The target is the SMC-Scp complex subunit ScpB from the Parcubacteria group.

Target sequence: MPVNKEKIVAKLEALLFIYGEALFFKKISQTLDMEEQEVKEAVMSLAESYKDGSRGLQLVVDDEKVQLTTKPEFGKLLEDMVKGELHEELTSASLETLSIIIYSAPISRAEVDYIRGVNSTFILRNLLIRGLIERELDPKRANAFIYKPSFEFLRHLGISKKEDLPEFEQFQQLIKSLRQPESNSDGQQQQAV

Starting minibinder sequence: MSKPVLKLMIAFARAIIRVSRIHLKKAEKENSPDAEIYRSIIKRVSKLLAEKQEELAEKEAAD

The predicted pose of the binder on its target:
């Protein structure tokens, strides 16, 4: 017997809401134990339900993935609210971590921890949930993540790319110095290279 | 330079000074030659921090 399509669409909505970023159809298929064609049909159905003008959310869809996000018409309202939260709700530690990520991206949690001298797991999760940073799988290490500022956060800063940040190269050199405090093993200097 | 970018830059400079002091204290306890690296970072970044704080104050006064 086919599964009730209304319940499938509801499961999809819940998954997209909790995930909070773009989700590949293949991963949705695996998570919900559905064929990819069924996933795409459910996505189309859910997207149609958001077209009602009384709904504040929408789906952004391409060939491979889908994301639940706010409608563009609310962009200014939400930008003003997010800017206020950045000034009032960020702890000193969160702002510190965010600044390190923005100047250092892409950067791993281990590298953030090293620069900060403390564990950053909770802070990184909080920044992810708030949509201020994004993560992706590290191409060099399985089951590890690298972090970067979100596109929305860069847009709120009024910059299009990280290289537009003031003193970008100088700050990159400072971070590099902190990440390698023991440039040679056993404290000896390398005289070659 | 916009105020949000200045504030972020100031936050970064403060973070680098704070963590450099932690590493400096450890390096001094261990008599590591790395201590000079951290002292140099603190000096340079403290100067930059003061300059950017002054720039931010000027922009806020213009509002």
């Amino acid at each position: 017997m086919p599964v009730n399509k209304e319940k499938i669409v509801a499961k999809l909505e819940a998954l997209l809401f909790i995930y909070g970023e773009a989700l590949f159809f293949k991963k949705i298929s695996q998570t919900l134990d559905m064929e990819e064609q069924e996933v795409k049909e459910a996505v189309m159905s859910l997207a149609e339900s958001y077209k009602d003008g009384s709904r504040g959310l929408q789906l952004v869809v391409d060939d491979e993935k889908v994301q639940l996000t706010t409608k563009p018409e609310f962009g200014k309202l939400l930008e003003d609210m997010v800017k206020g939260e950045l000034h009032e709700e960020l702890t000193s530690a969160s702002l510190e971590t965010l600044s390190i990520i923005i100047y250092s991206a892409p950067i791993s949690r281990a590298e953030v921890d090293y620069i900060r001298g403390v564990n950053s797991t909770f802070i990184l999760r909080n920044l992810l949930i708030r949509g201020l940073i994004e993560r992706e799988l590290d191409p060099k290490r399985a089951n590890a993540f690298i972090y970067k500022p979100s596109f929305e956060f860069l847009r709120h800063l009024g910059i299009s790319k990280k290289e537009d940040l003031p003193e970008f190269e100088q700050f990159q050199q400072l971070i590099k110095s902190l990440r390698q405090p023991e440039s040679n093993s056993d404290g000896q200097q390398q005289q070659a290279v | 330079m916009s105020k949000p970018v200045l504030k972020l830059m100031i936050a970064f400079a403060r973070a680098i000074i704070r963590v450099s002091r932690i590493h400096l204290k450890k390096a001094e306890k261990e008599n590591s030659p790395d201590a000079e690296i951290y002292r140099s970072i603190i000096k340079r970044v403290s100067k930059l921090l003061a300059e950017k704080q002054e720039e931010l104050a000027e922009k806020e006064a213009a509002d």

All structures and outcomes described here are computed predictions, not experimental measurements.

The first variant changes binder Val19 to Ala in helix 1, and predicted binding is stronger than for the starting design. Valine lies against target Ile115 and Arg116, whereas alanine keeps only Ile115. Elsewhere, binder Phe12 gains a backbone hydrogen bond with target Ser99, and binder Ala15 reaches target Ile100, so the smaller side chain may let the helix settle closer. This variant becomes the reference, the design on which further mutations are made and judged.

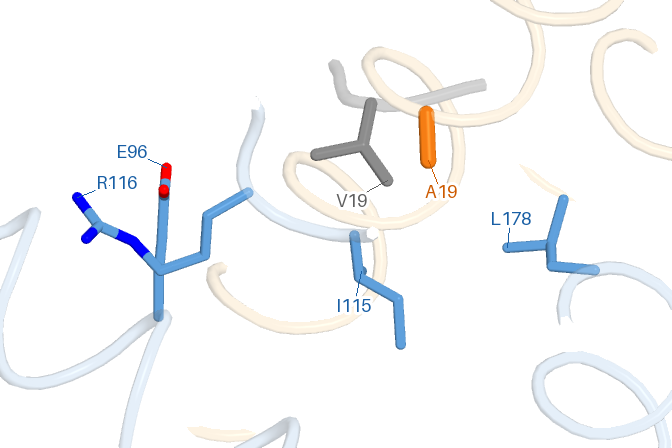
Val19 to Ala beside target Glu96, Ile115, Arg116 and Leu178, with the old side chain gray, the new one orange and target residues blue. These views use one predicted model apiece and draw its polar contacts as dashes; the description keeps to bonds found in a majority of the models.

Mutating Arg44 to Ile in binder helix 2 leaves predicted binding about the same. Arginine only grazes target Leu174, and isoleucine makes similarly faint contact with target Gln170. Neither appears to contribute much here, and Arg44 stays.

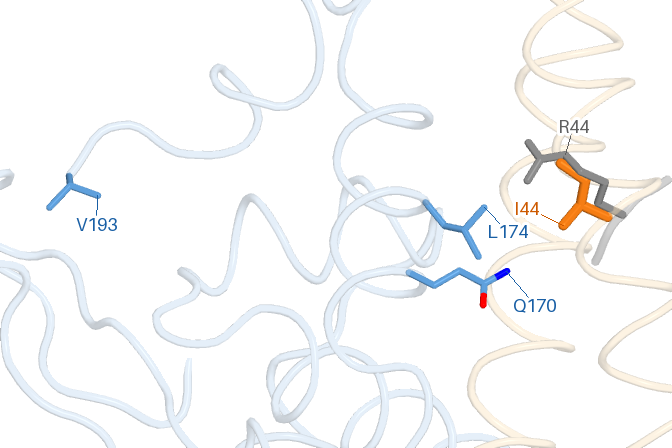
Arg44 to Ile, with target Gln170, Leu174 and Val193.

Near the start of binder helix 1, Pro4 to Leu is expected to help. Proline scarcely reaches target Leu157, while leucine rests against it, now joined by binder Leu8, although binder Ala15 loses target Ile100. Leucine offers more hydrophobic surface and generally suits a helix better, and either property could contribute. Leu4 enters the reference.

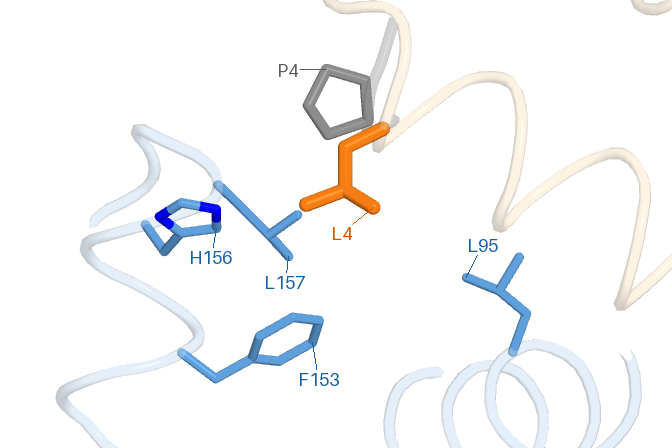
Pro4 to Leu, near target Leu95, Phe153, His156 and Leu157.

With Leu48 to Met in binder helix 2, the design ranks about level with the reference. Both side chains meet target Phe171, which suggests that either flexible or branched hydrophobic chains can cover this ring. Leu48 is retained.

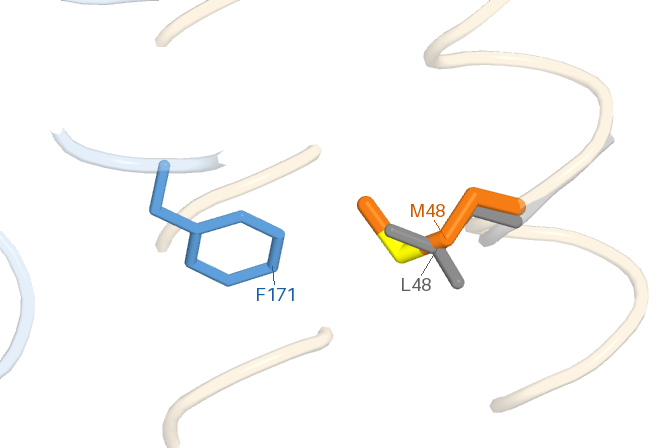
Leu48 to Met, next to target Phe171.

The next variant pairs Val5 to Phe with Ala11 to Leu in binder helix 1, and the modelled interface deteriorates sharply. Position 5 adds target Leu157 and Ile159 to its contact with Pro166, and position 11 adds target Glu96 to Leu95. Binder Phe12 and Ala15 gain target Ile100, but binder Leu8 loses target Leu98 and Leu157. The added bulk may unseat Leu8, though neither mutation can be blamed individually. Both are dropped.

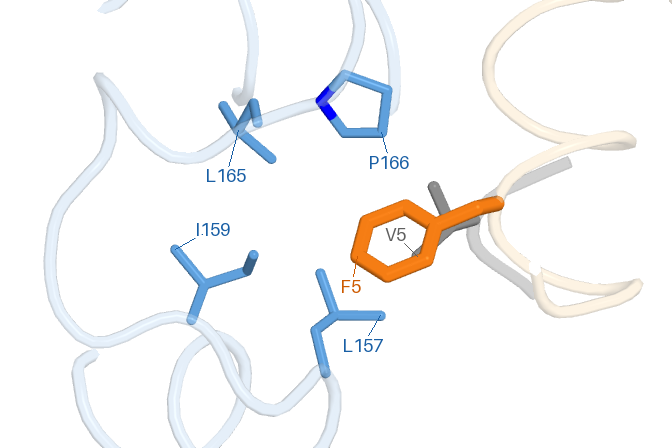
Val5 to Phe, among target Leu157, Ile159, Leu165 and Pro166.

Phe12 to Ser, midway along binder helix 1, is predicted to weaken binding greatly. Phenylalanine contacts target Ser99, Tyr103, Phe171 and Ile175. Serine retains only Tyr103 and Phe171, and the backbone hydrogen bond with Ser99 disappears, as does a hydrogen bond from binder His23 to target Tyr114. Although binder Ile16 picks up contacts nearby, a small polar residue probably leaves this largely hydrophobic pocket underfilled. The reference is unchanged.

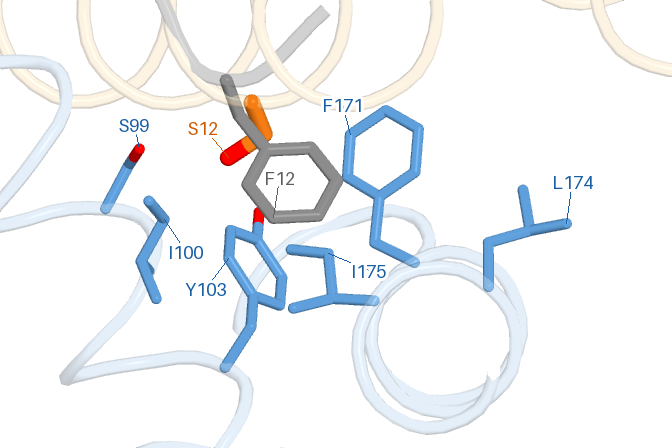
Phe12 to Ser, with target Ser99, Tyr103, Phe171 and Ile175.

Combining Leu4 to Pro with Ala15 to Leu in binder helix 1 makes little difference to predicted binding. Proline here touches target His156 as well as Leu157, and Leu15 extends beyond target Glu96 to Ile100 and Ile115. Neighboring contacts rearrange, and binder Phe12 loses its backbone hydrogen bond. Since leucine ranked better than proline at position 4 earlier, Leu15 might be offsetting a cost, but it is not tested alone. Neither mutation is kept.

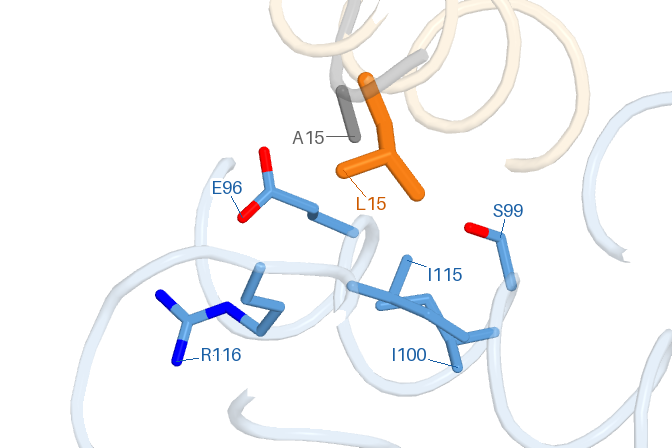
Ala15 to Leu, facing target Glu96, Ile100 and Ile115.

Changing Met9 to Ile in binder helix 1 is expected neither to help nor to hurt. Isoleucine keeps target Pro166 and Phe171 but gives up Glu167, while binder Leu8 and Phe12 gain target Ile102 and Ile100, respectively. Preserving the hydrophobic contacts seems to be enough. Met9 remains.

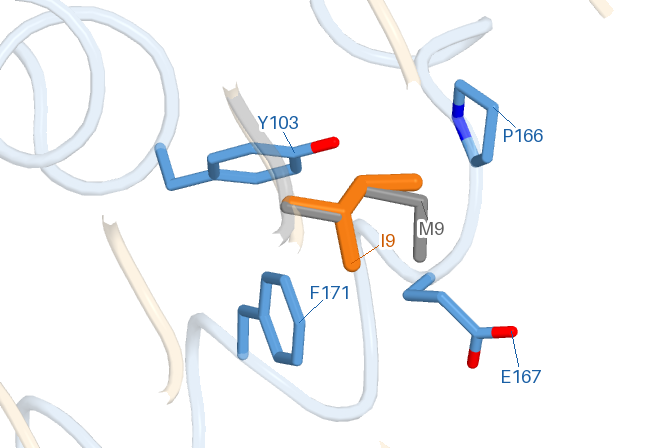
Met9 to Ile, beside target Tyr103, Pro166, Glu167 and Phe171.

Arg18 to Glu reverses a charge on binder helix 1, and the variant ranks about the same. The salt bridge with target Glu96 is gone, glutamate finds no stable partner, and the binder sits differently on the target. The contacts do not explain why this costs so little. The reference keeps Arg18.

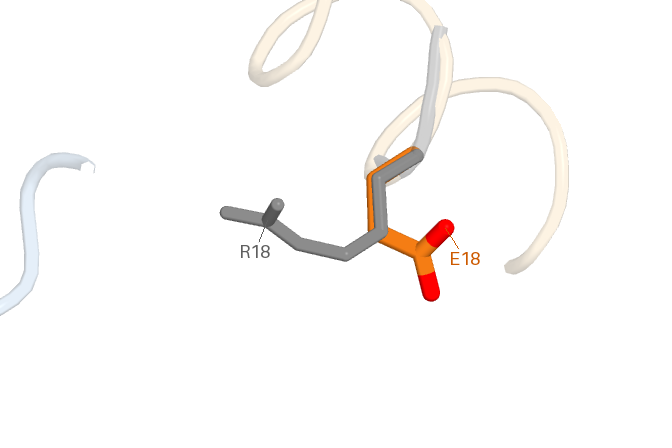
Arg18 to Glu, with the old binder overlaid on the new pose and no target residue near enough to draw.

After Leu8 to Tyr in binder helix 1, predicted binding is much weaker. Leucine nestles among target Leu95, Leu98, Ser99, Phe153 and Leu157. Tyrosine keeps the hydrophobic neighbors and forms a backbone hydrogen bond with Ser99, while binder Phe12 loses its own. A bulky ring with a polar tip probably fits this site poorly, even though it touches the same residues. Leu8 stays.

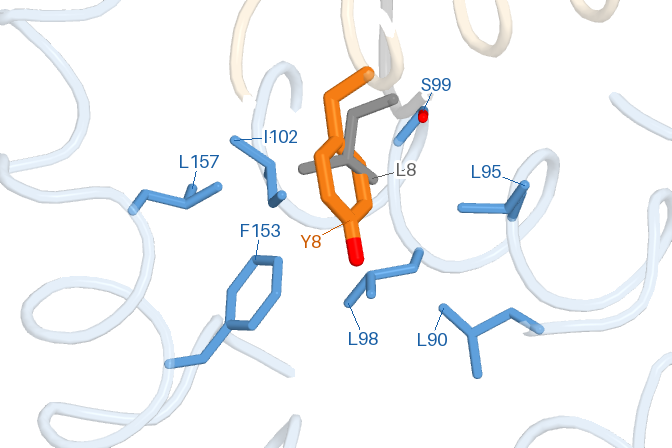
Leu8 to Tyr, surrounded by target Leu95, Leu98, Ser99, Phe153 and Leu157.

A variant carrying both Leu8 to Tyr and Arg18 to Val in binder helix 1 ranks far worse. The binder shifts, and Tyr8 moves over to target Ile100, Tyr103, Phe171 and Ile175, still touching Ser99 and now hydrogen bonding to Ser104. Val18 has no lasting contact to replace the salt bridge with target Glu96. Tyr8 alone is already very damaging, so it could account for the result, while the role of Val18 is unclear. Both are discarded.

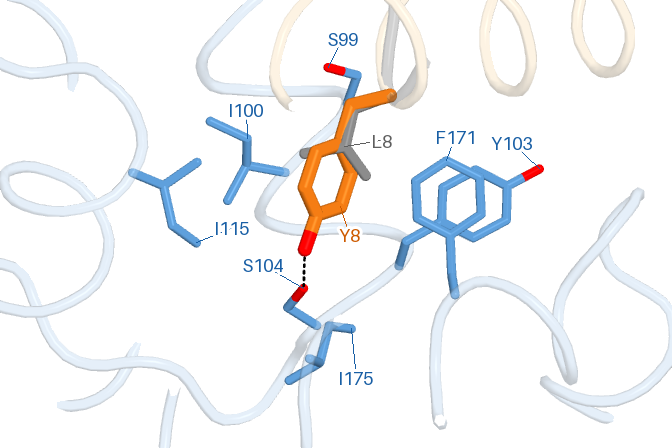
Leu8 to Tyr, with the old binder overlaid on the new pose near target Tyr103, Ser104, Phe171 and Ile175.

Phe12 to Leu in binder helix 1 is predicted to strengthen binding. Leucine preserves the contacts with target Ser99, Tyr103, Phe171 and Ile175 and adds Ile100, although the backbone hydrogen bond is absent in this model. Taken with the serine variant, this suggests that the pocket needs a substantial hydrophobic side chain, but not an aromatic one. Leu12 is carried forward.

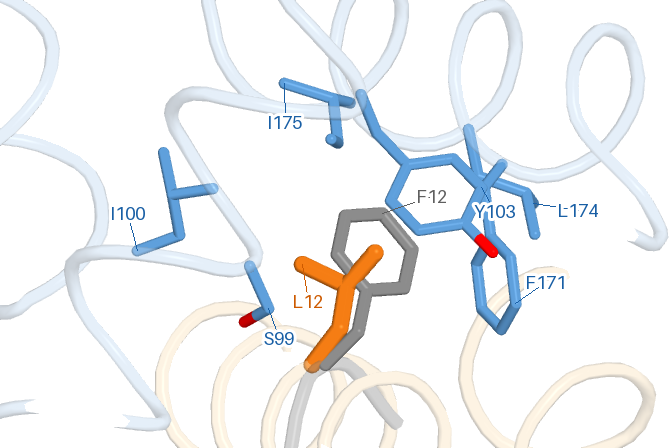
Phe12 to Leu, among target Ser99, Ile100, Tyr103, Phe171 and Ile175.

When Met1 to Pro in the binder's opening loop accompanies Ile16 to Leu in helix 1, the modelled interface improves. Proline brushes target Pro166 more lightly than methionine does, and Leu16 meets target Phe171 and Ile175 just as isoleucine does. On helix 2, binder Arg44 now leans on target Leu174, and binder Lys52 forms a salt bridge with target Glu167. That helix may be better seated, but the credit cannot be divided between the mutations. Both join the reference.

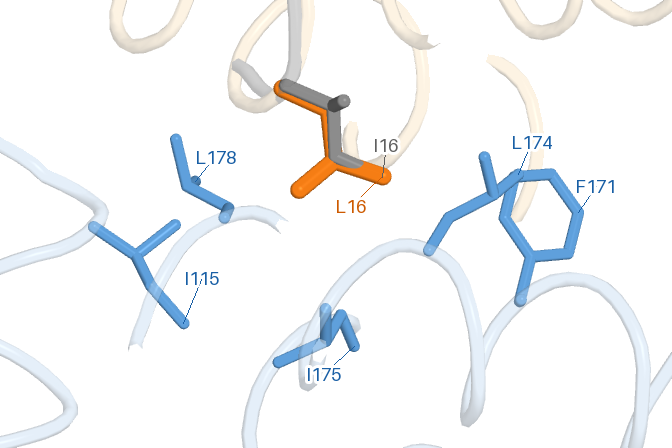
Ile16 to Leu, with target Ile115, Phe171, Leu174, Ile175 and Leu178.

Reverting Leu12 to Phe in binder helix 1 is expected to hurt. In this background, both residues touch the same target side chains and make the backbone hydrogen bond with target Ser99, and binder Leu8 even gains target Phe153. Contacts alone do not explain the loss, but it agrees with the earlier comparison, and leucine may simply fit more comfortably. Leu12 is retained.

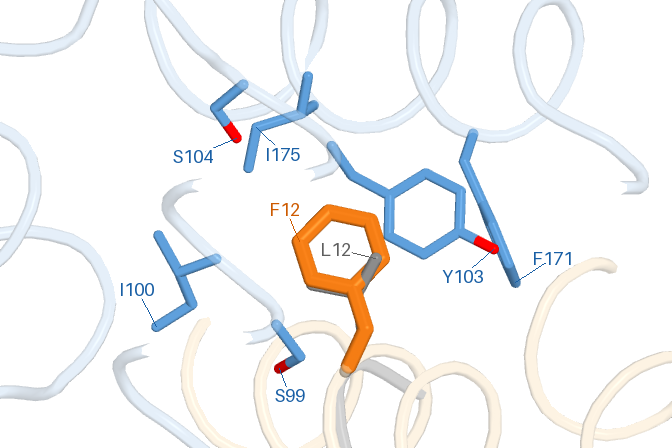
Leu12 to Phe, beside target Ser99, Ile100, Tyr103, Phe171 and Ile175.

In binder helix 2, Asp34 to Lys leaves the ranking essentially unchanged. Both residues contact target Pro181, and lysine turns a close approach of like charges into a salt bridge with target Glu182. That pairing involves a target loop, where mobility and exposure to water may limit its value. Asp34 stays.

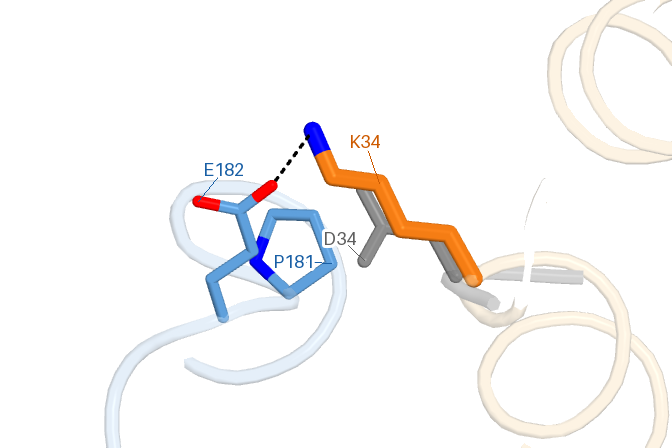
Asp34 to Lys, next to target Pro181 and Glu182.

Together, Leu12 to Phe in binder helix 1 and Tyr38 to Arg in helix 2 give weaker predicted binding. Position 12 keeps its partners, while position 38 holds target Leu178 but lets go of Pro181. Binder Asp34 and Ile37 also lose Pro181, and binder Leu16 loses target Phe171. Phe12 ranks worse by itself, so Arg38 fails to rescue it but is not shown to be harmful. Neither is adopted.

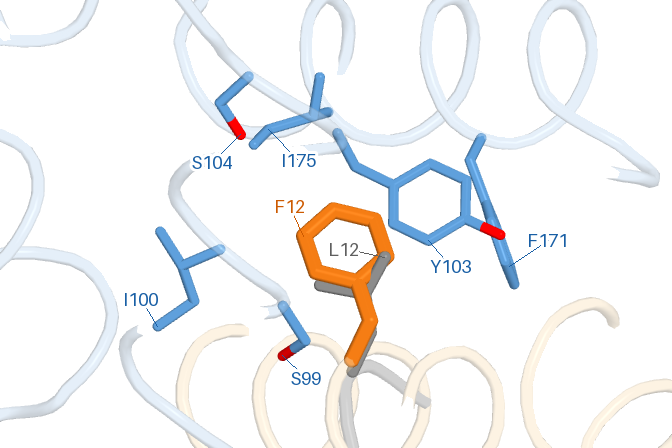
Leu12 to Phe in the paired variant, near target Ser99, Tyr103, Phe171 and Ile175.

The best design overall carries Met1 to Pro, Pro4 to Leu, Phe12 to Leu, Ile16 to Leu and Val19 to Ala. It ranks far better than the start, and its interface is predicted with confidence.

Final sequence: PSKLVLKLMIALARALIRASRIHLKKAEKENSPDAEIYRSIIKRVSKLLAEKQEELAEKEAAD

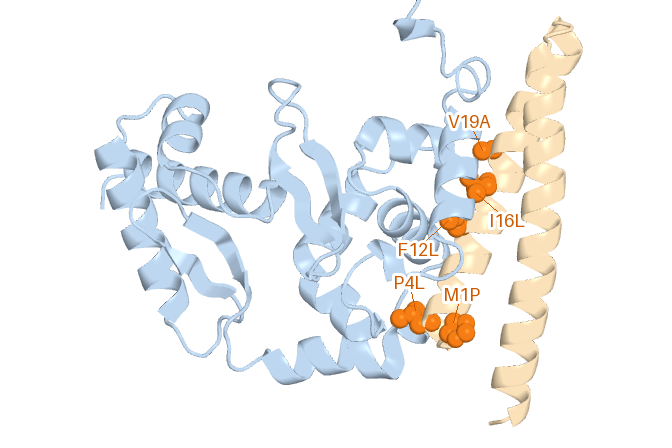
The whole final complex, with the target pale blue, the binder pale orange and side chains that differ from the start as orange spheres.

Against ScpB, the predictions favor a hydrophobic face on binder helix 1 with carefully sized side chains. At its center, binder Leu8 fits among target Leu95, Leu98 and Leu157, and binder Leu12 among target Ser99, Ile100, Tyr103, Phe171 and Ile175. On either side, they favor leucine at position 4, against target Leu157, and a small alanine at position 19. Binder Leu16, against target Phe171 and Ile175, is supported only in combination with Pro1. Position 9 accepts methionine or isoleucine.

Helix 2 completes the modelled interface, with binder Tyr38, Ile41, Val45 and Leu48 covering the target's stretch from Phe171 to Pro181, and methionine serving about equally at position 48. Changing the charge at binder position 18, 34 or 44 alone makes little predicted difference. The changes to avoid are tyrosine at position 8, serine or, less severely, phenylalanine at position 12, and the bulky pairing of Phe5 with Leu11.